The binder covered a mostly helical surface of a bacterial pyridoxamine 5'-phosphate oxidase, where methionine, phenylalanine, proline and leucine side chains lay beside a stretch rich in glutamate. The starting design was a 69-residue minibinder with two helices.

Target sequence: MEFKYKEPVNGFNDGLVVLKTYHEDFLERGKQLLQLVANLKEHGMNEDYANQCMEAYCHYAHATHLHHQDEEQSLFPLLLGNSALVDGMIERLMMDHEEIEDAWKLIANQLKQPEIITNFDALENSTINFEKLLREHLTREDEDFSPHAQAILNAKQRAESGEKMAEMRHLHA

Starting design: QRPLTPEQKRQRDIKFGIRMAILIAMAGAVRTNPATPAQERLIRSLQELYNAVMALFDEINAELERRRQ

Co-folded model of the target and the binder:
Amino acid sequence: MEFKYKEPVNGFNDGLVVLKTYHEDFLERGKQLLQLVANLKEHGMNEDYANQCMEAYCHYAHATHLHHQDEEQSLFPLLLGNSALVDGMIERLMMDHEEIEDAWKLIANQLKQPEIITNFDALENSTINFEKLLREHLTREDEDFSPHAQAILNAKQRAESGEKMAEMRHLHA
Amino acid sequence: QRPLTPEQKRQRDIKFGIRMAILIAMAGAVRTNPATPAQERLIRSLQELYNAVMALFDEINAELERRRQ
């Protein structure tokens, strides 16, 4: 089962646009995951739900980490040192990344092996926590961090961040 | 859900410190404009180091969690 990332608008020409595309995708998929675990709790496991679990696993196992790599390796270094406010935002966002990846690990093994899930209430509670951490993190990025990043970065820096994101995906121009 | 042990918290804090130090080094290298070929190799080396450190901490944390079982 192979991971496929969502194609960014305008490709990788602008790192902020790439990140916005993935934020939108993460939020939509988070709603779908919550609905899936609610369905599991109400109806139990079946083959269709098992396939949806595997699909969610395939996506989040790669996309969450890739998104955090995009920000930490391609974007944040362009912003660090410009202001104490932005530096503090970046520190918080990096803590968020760790919390989100930890929360993901709590549910990942179950979604990878749906036939062994025995406690759907616990799975739902862990999934609610994962989705909440992810949603709150993306809200901080979109509402607090992104306006400051847009004010600091020039067009060349936004293109450089996009190029690095493409490199992390092994894309060549 | 389970609270981290003191050892797990220490490993998390060490990992965070190393992540921040590498990002700060990358920020320093990125500020040169245009970057020289050697500076570009430095940035690539820092990215490789970052990835290697993250992979090692994944191994450490997996072992610590297994020992809790």
């Amino acid at each position: 089962m192979e991971f496929k990332y969502k194609e960014p608008v305008n490709g990788f020409n602008d790192g902020l646009v790439v990140l916005k595309t993935y934020h939108e995708d993460f939020l939509e998929r988070g709603k779908q995951l919550l609905q899936l675990v609610a369905n599991l709790k109400e109806h139990g496991m079946n083959e269709d739900y098992a396939n949806q679990c595997m699909e969610a696993y395939c996506h989040y196992a790669h996309a969450t980490h890739l998104h955090h790599q995009d920000e930490e390796q391609s974007l944040f270094p362009l912003l660090l040192g410009n202001s104490a406010l932005v530096d503090g935002m970046i520190e918080r966002l990096m803590m968020d990344h760790e919390e989100i990846e930890d929360a993901w690990k709590l549910i990942a093994n179950q979604l990878k092996q749906p036939e062994i899930i025995t406690n759907f209430d616990a799975l739902e509670n862990s999934t609610i926590n994962f989705e909440k951490l992810l949603r709150e993190h993306l809200t901080r990025e979109d509402e607090d961090f992104s306006p400051h990043a847009q004010a600091i970065l020039n067009a060349k820096q936004r293109a450089e961040s996009g190029e690095k994101m493409a490199e992390m995906r092994h894309l060549h121009a | 859900q389970r609270p981290l042990t003191p050892e797990q918290k220490r490993q998390r804090d060490i990992k965070f410190g190393i992540r921040m130090a590498i990002l700060i080094a990358m920020a320093g290298a990125v500020r040169t404009n245009p970057a020289t070929p050697a500076q570009e190799r430095l940035i690539r080396s820092l990215q490789e180091l970052y990835n290697a450190v993250m992979a090692l901490f994944d191994e450490i944390n997996a072992e610590l969690e297994r020992r809790r079982q």

All structures and the effects of all substitutions were computed, not measured. Each trial altered the working design, the best binder sequence up to that point, and was compared with it.

## Trial 1: R19T

R19T was predicted to weaken binding. On the binder's first helix, R19 had formed salt bridges with target E72 and E98, packed against target M94 and hydrogen-bonded to its backbone. Threonine only grazed M94, and probably lacked both the reach and the charge for this acidic site. R19 stayed.

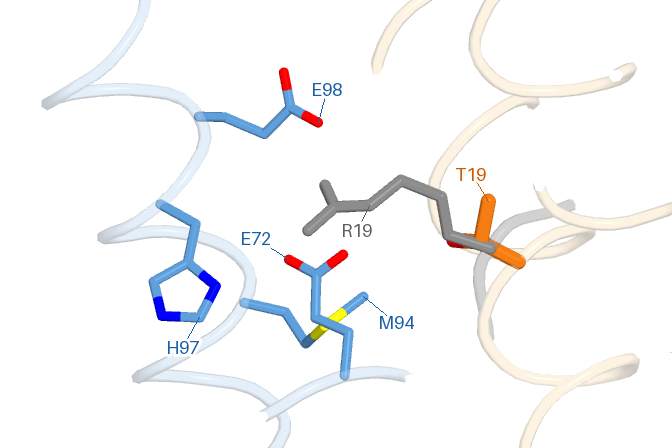
R19T near target E72, M94, H97 and E98, with the old side chain gray, the new one orange and target residues blue. Dashes in these pictures mark polar contacts in a single prediction; the text counts only contacts that most of the models share.

## Trial 2: L23H

In the L23H variant, predicted recognition of the target was far poorer. One turn along the helix, binder L23 had rested against target E72, F76 and M94. With histidine, no reliable pose emerged, suggesting that a polar ring suited this largely nonpolar spot badly. Leucine was kept.

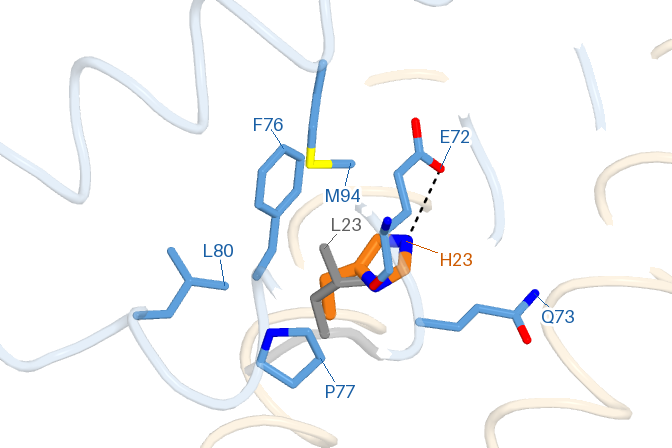
L23H beside target E72, F76, P77 and M94.

## Trial 3: F16W

For modelled binding, F16W was harmful. Tryptophan at this first-helix position lay against target E91, M94 and M95, just as phenylalanine had. The contacts did not explain the loss, though the larger ring may have fitted less well. F16 remained.

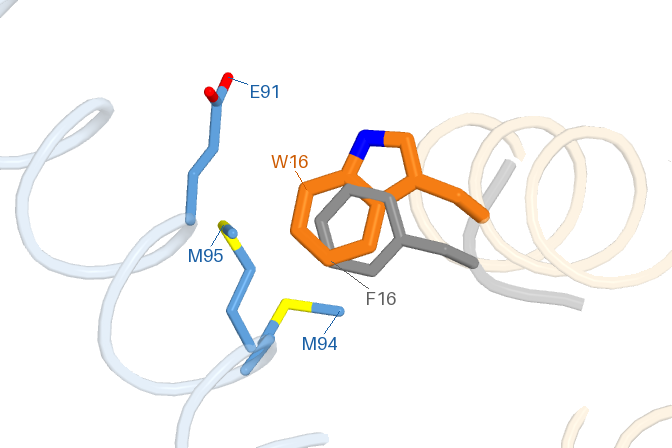
F16W against target E91, M94 and M95.

## Trial 4: A27D

The A27D variant looked like a much worse binder in the prediction. Binder A27, on the first helix, had sat against target P77, and the variant could not be placed with confidence. Aspartate probably brought bulk and an unpaired charge into a close, nonpolar contact. Alanine was retained.

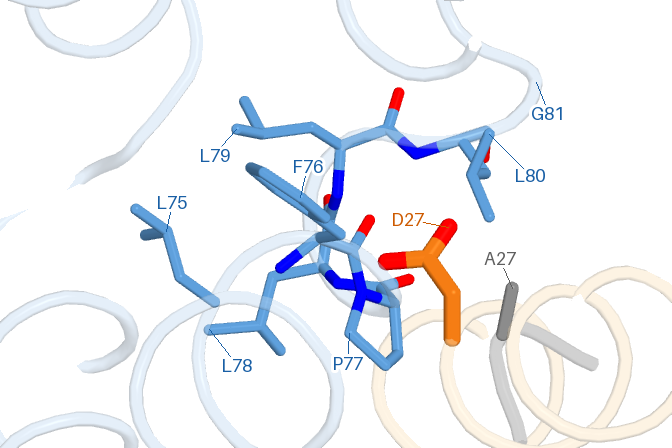
A27D, laid onto the earlier design's pose, near target F76, P77, L78 and L80.

## Trial 5: Q1T and Y50M

Together, Q1T and Y50M strengthened predicted binding. At the binder's N-terminus, Q1 had touched target L106, whereas threonine found no lasting partner. On the second helix, Y50 had packed against target E72 and Q73 and hydrogen-bonded to E72, while methionine merely brushed both. Binder R31 also lost its hydrogen bond to the backbone of target L80. These losses did not explain the gain, and the trial could not separate the substitutions. Both entered the working design.

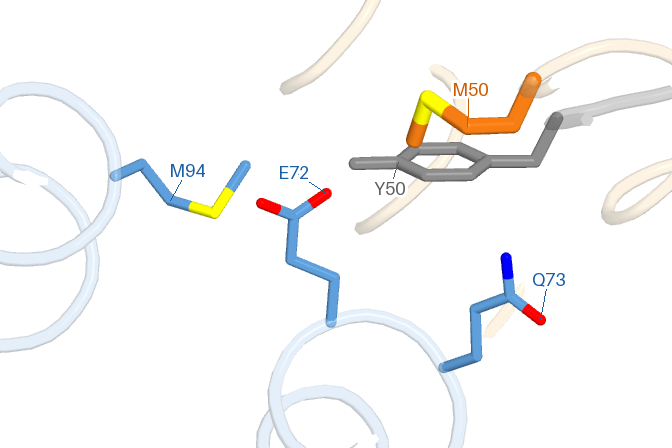
Y50M near target E72, Q73 and M94.

## Trial 6: L23Q and D58N

With L23Q and D58N, computed recognition was far poorer than in the working design. Binder L23 had been nestled among target E72, F76, P77, L80 and M94, and D58, on the second helix, had paired with target K105. No dependable pose remained. Either polarity in the nonpolar patch or the lost charge could have been responsible, and neither substitution was kept.

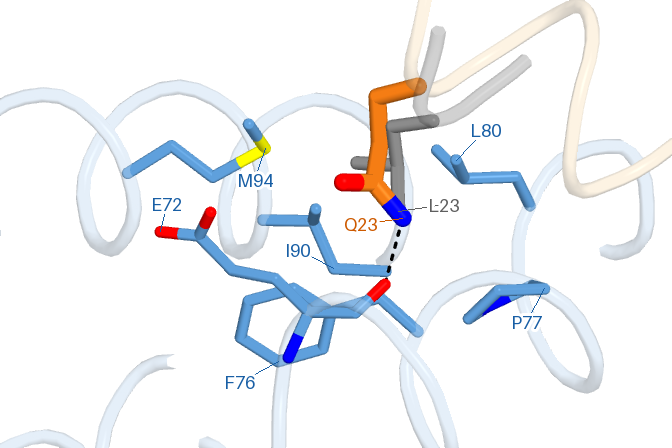
L23Q among target E72, F76, P77, L80 and M94.

## Trial 7: F16M and L23F

Combining F16M with L23F was very harmful to predicted binding. Binder F16 had covered target E91, M94, M95 and E98, with L23 in the adjoining patch, but the variant had no trustworthy placement. Both replacements were hydrophobic, so shape probably mattered, although the blame could not be divided. Both were dropped.

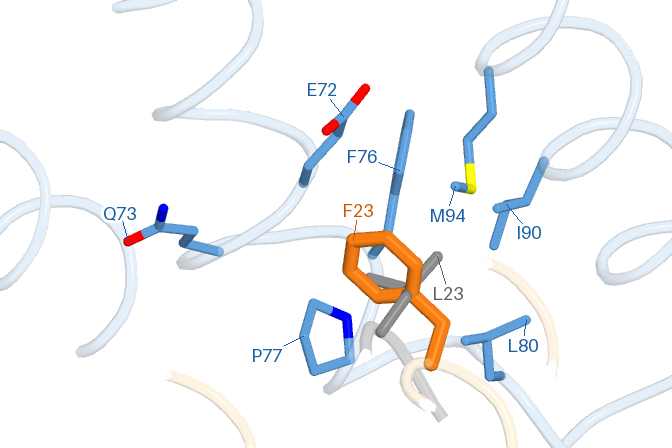
L23F among target F76, P77, L80, I90 and M94.

## Trial 8: F16Y

The F16Y variant looked like neither a better nor a worse binder in the model. Tyrosine kept the packing against target M94, M95 and E98, and traded packing on E91 for a hydrogen bond to its backbone. Binder K15 gained a salt bridge with target E98, and T1 reached target N129. The added contacts brought no net benefit, so F16 stayed.

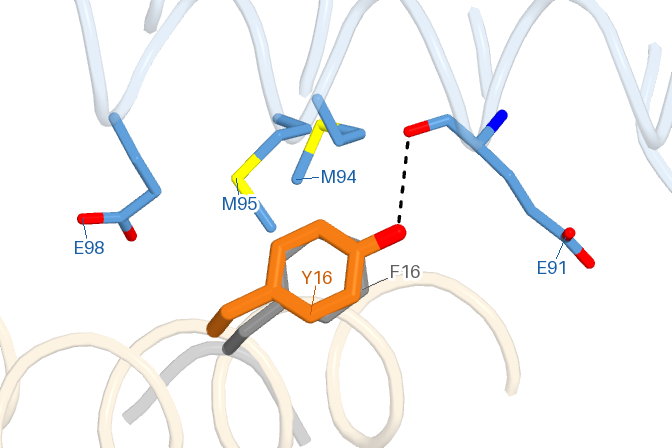
F16Y beside target E91, M94, M95 and E98.

## Trial 9: R19L

R19L was predicted to weaken binding severely. Binder R19 had been bridging target E72, E98 and E101 while lying against M94, and leucine left no credible pose. As with threonine, an uncharged side chain could not pair with the glutamates, and hydrophobicity was apparently no substitute. Arginine was kept.

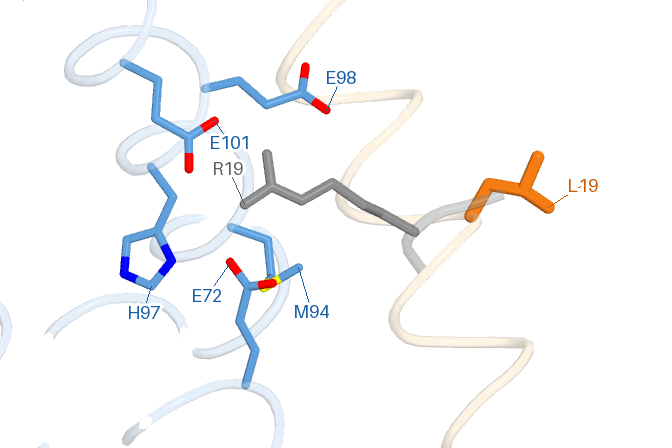
R19L, laid onto the earlier design's pose, near target E72, M94, E98 and E101.

## Trial 10: M20V

In the M20V variant, modelled recognition was much poorer. Binder M20, on the first helix, had packed against target M94, and with valine the binder's placement became uncertain. A shorter, beta-branched side chain may have missed M94 or supported the helix less well. M20 remained.

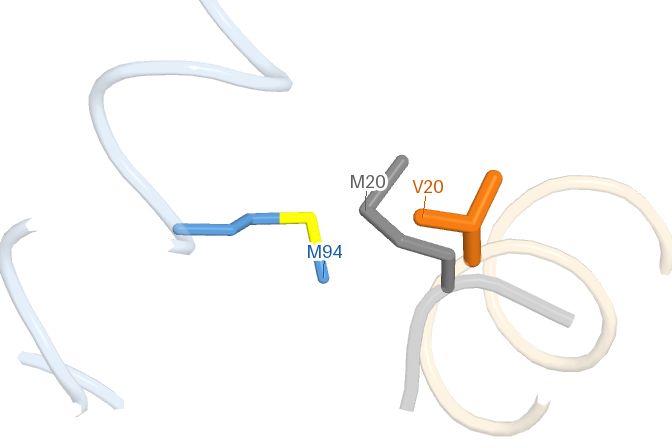
M20V next to target M94.

## Trial 11: M54D

For predicted binding, M54D was beneficial. On the binder's second helix, methionine had only skimmed target E101, and aspartate made similarly slight contact with target H65. Elsewhere, binder K15 gained a salt bridge with target E98 and no longer lay close to the like-charged target K105, and binder R31 recovered its hydrogen bond to target L80. Binder F16 and R19 lost their contacts with target E98 and E101, respectively. The benefit may therefore have been indirect. D54 joined the working design.

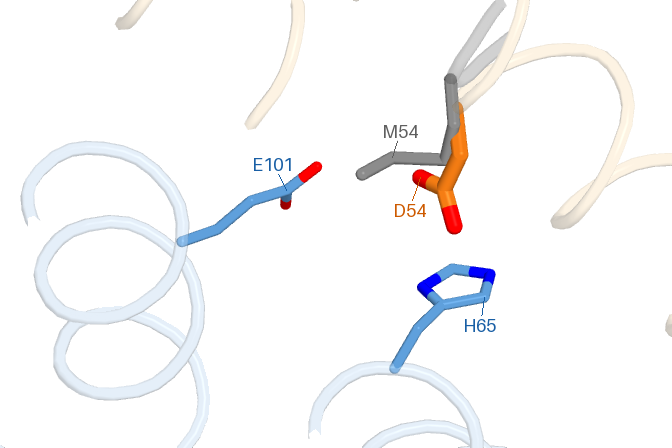
M54D near target H65 and E101.

## Trial 12: K15E and Q47T

The variant with K15E and Q47T looked like a far worse binder in the prediction, with no convincing pose. On the first helix, K15 had formed a salt bridge with target E98, which glutamate would be expected to repel. On the second, Q47 had packed against target Q73 and hydrogen-bonded to its backbone, perhaps beyond threonine's reach. Either could have caused the loss, and both were discarded.

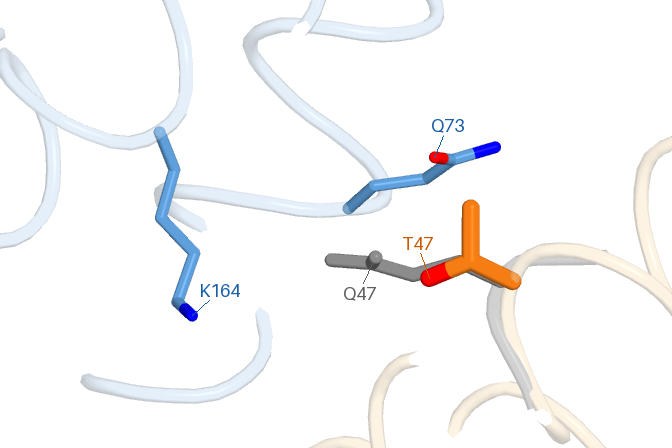
Q47T, laid onto the earlier design's pose, near target Q73 and K164.

## Trial 13: D58R

D58R weakened computed binding. Binder D58 had formed a salt bridge with target K105, and arginine put a positive charge beside that lysine instead. Exchanging attraction for repulsion was the likely cause. D58 stayed.

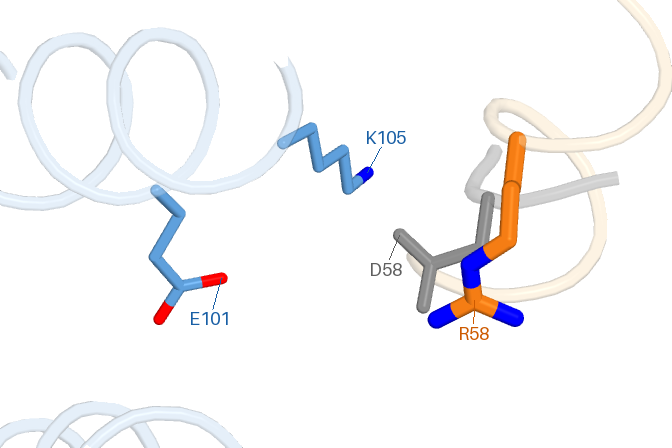
D58R near target E101 and K105.

## Trial 14: F16Y

With F16Y, now alongside binder D54, predicted recognition was poorer than in the working design. Tyrosine again kept target M94 and M95 and swapped packing on E91 for a backbone hydrogen bond. The additional contacts of trial 8 were not gained this time, which might account for the difference. Phenylalanine was retained.

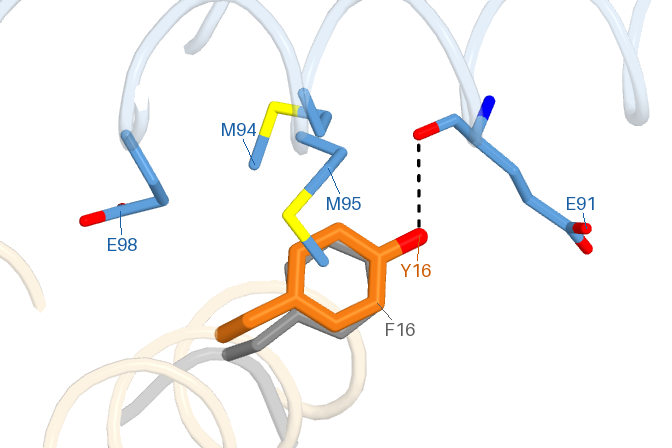
F16Y near target E91, M94, M95 and E98.

## Trial 15: M26R

For modelled binding, M26R was beneficial. On the binder's first helix, methionine had packed against target P77, and arginine spanned both P77 and Q73. Binder R12 also settled against target M95 and E99, forming a salt bridge with the latter, while binder Q47 and N51 lost contacts with target Q73. R26 made no salt bridge itself, so the gain may have come from its reach and from R12. It was carried forward.

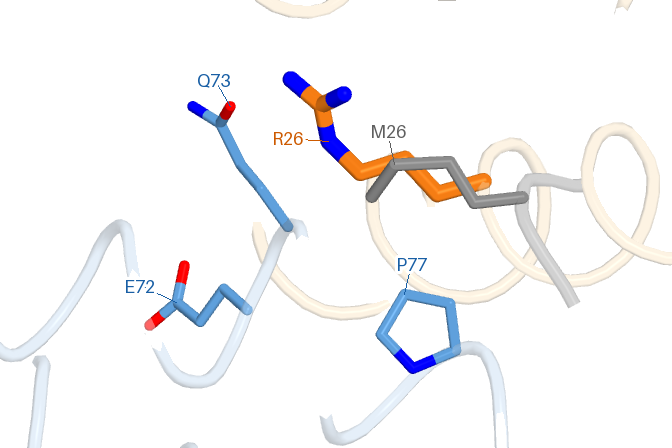
M26R beside target E72, Q73 and P77.

## Trial 16: R26Y

The R26Y variant looked like a much worse binder in the model. Tyrosine still lay against target Q73 and P77, but the binder shifted. Its R12 lost target M95 and E99, while its R19, R31 and Q47 gained contacts with target E98, P77 and Q73, respectively. The rigid ring may have displaced the helix where flexible methionine and arginine had fitted. R26 stayed.

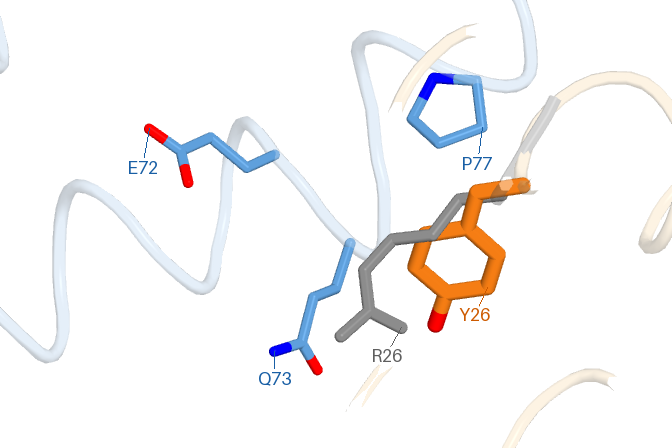
R26Y beside target E72, Q73 and P77.

## Trial 17: T1Q and F16Y

T1Q with F16Y left predicted binding about as it was. The binder's first residue moved from target K132 to N129. Tyrosine again hydrogen-bonded to the backbone of target E91 and packed against M94 and M95, with no evident advantage. Neither substitution was adopted.

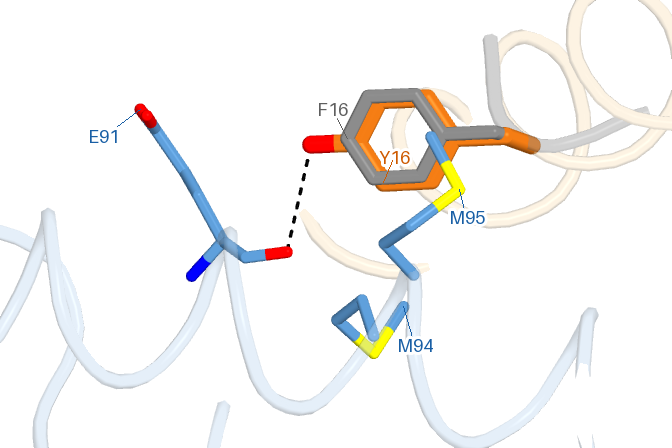
F16Y against target E91, M94 and M95.

## Trial 18: T1Q

With T1Q alone, computed recognition was roughly equal to that of the working design. Threonine had rested on target K132, whereas glutamine only brushed N129 and K132. The binder's terminus seemed to matter little, hinting that Y50M had supplied the gain in trial 5, although the background had since changed. T1 was kept.

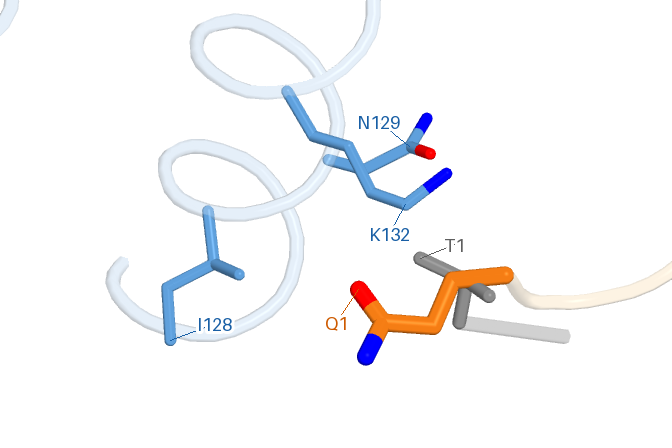
T1Q near target I128, N129 and K132.

## What the predictions favored

The best design came from trial 15 and carried Q1T, M26R, Y50M and M54D. Its interface was modelled with confidence, and its predicted binding was far better than that of the starting design.

Final design: TRPLTPEQKRQRDIKFGIRMAILIARAGAVRTNPATPAQERLIRSLQELMNAVDALFDEINAELERRRQ

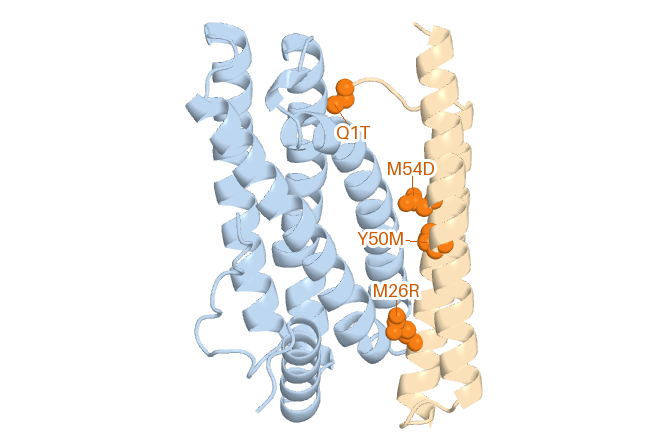
The final complex, with the target pale blue, the binder pale orange and side chains that differ from the start as orange spheres.

The predictions favored a closely fitted nonpolar face on the binder's first helix: phenylalanine at 16 over target M94 and M95, methionine at 20 against M94, leucine at 23 among F76, P77, L80 and M94, and alanine at 27 against P77 and L80. Position 26 did best with a long, flexible arginine across target Q73 and P77.

Around that face, they favored complementary charges. Binder R19 paired with target E72, E98 and E101, and neither uncharged replacement could stand in for it. Binder K15 paired with target E98 and D102, and R12 with E99, though neither was tested alone. On the second helix, D54 and D58 both formed salt bridges with target K105 in the final model, and methionine at 50 appeared preferable to tyrosine.

The changes to avoid, by these predictions, were histidine at binder position 23, aspartate at 27, valine at 20, tryptophan at 16, tyrosine at 26, loss of arginine at 19, and a positive charge at 58. Tyrosine at 16 never improved on phenylalanine, despite its extra hydrogen bond.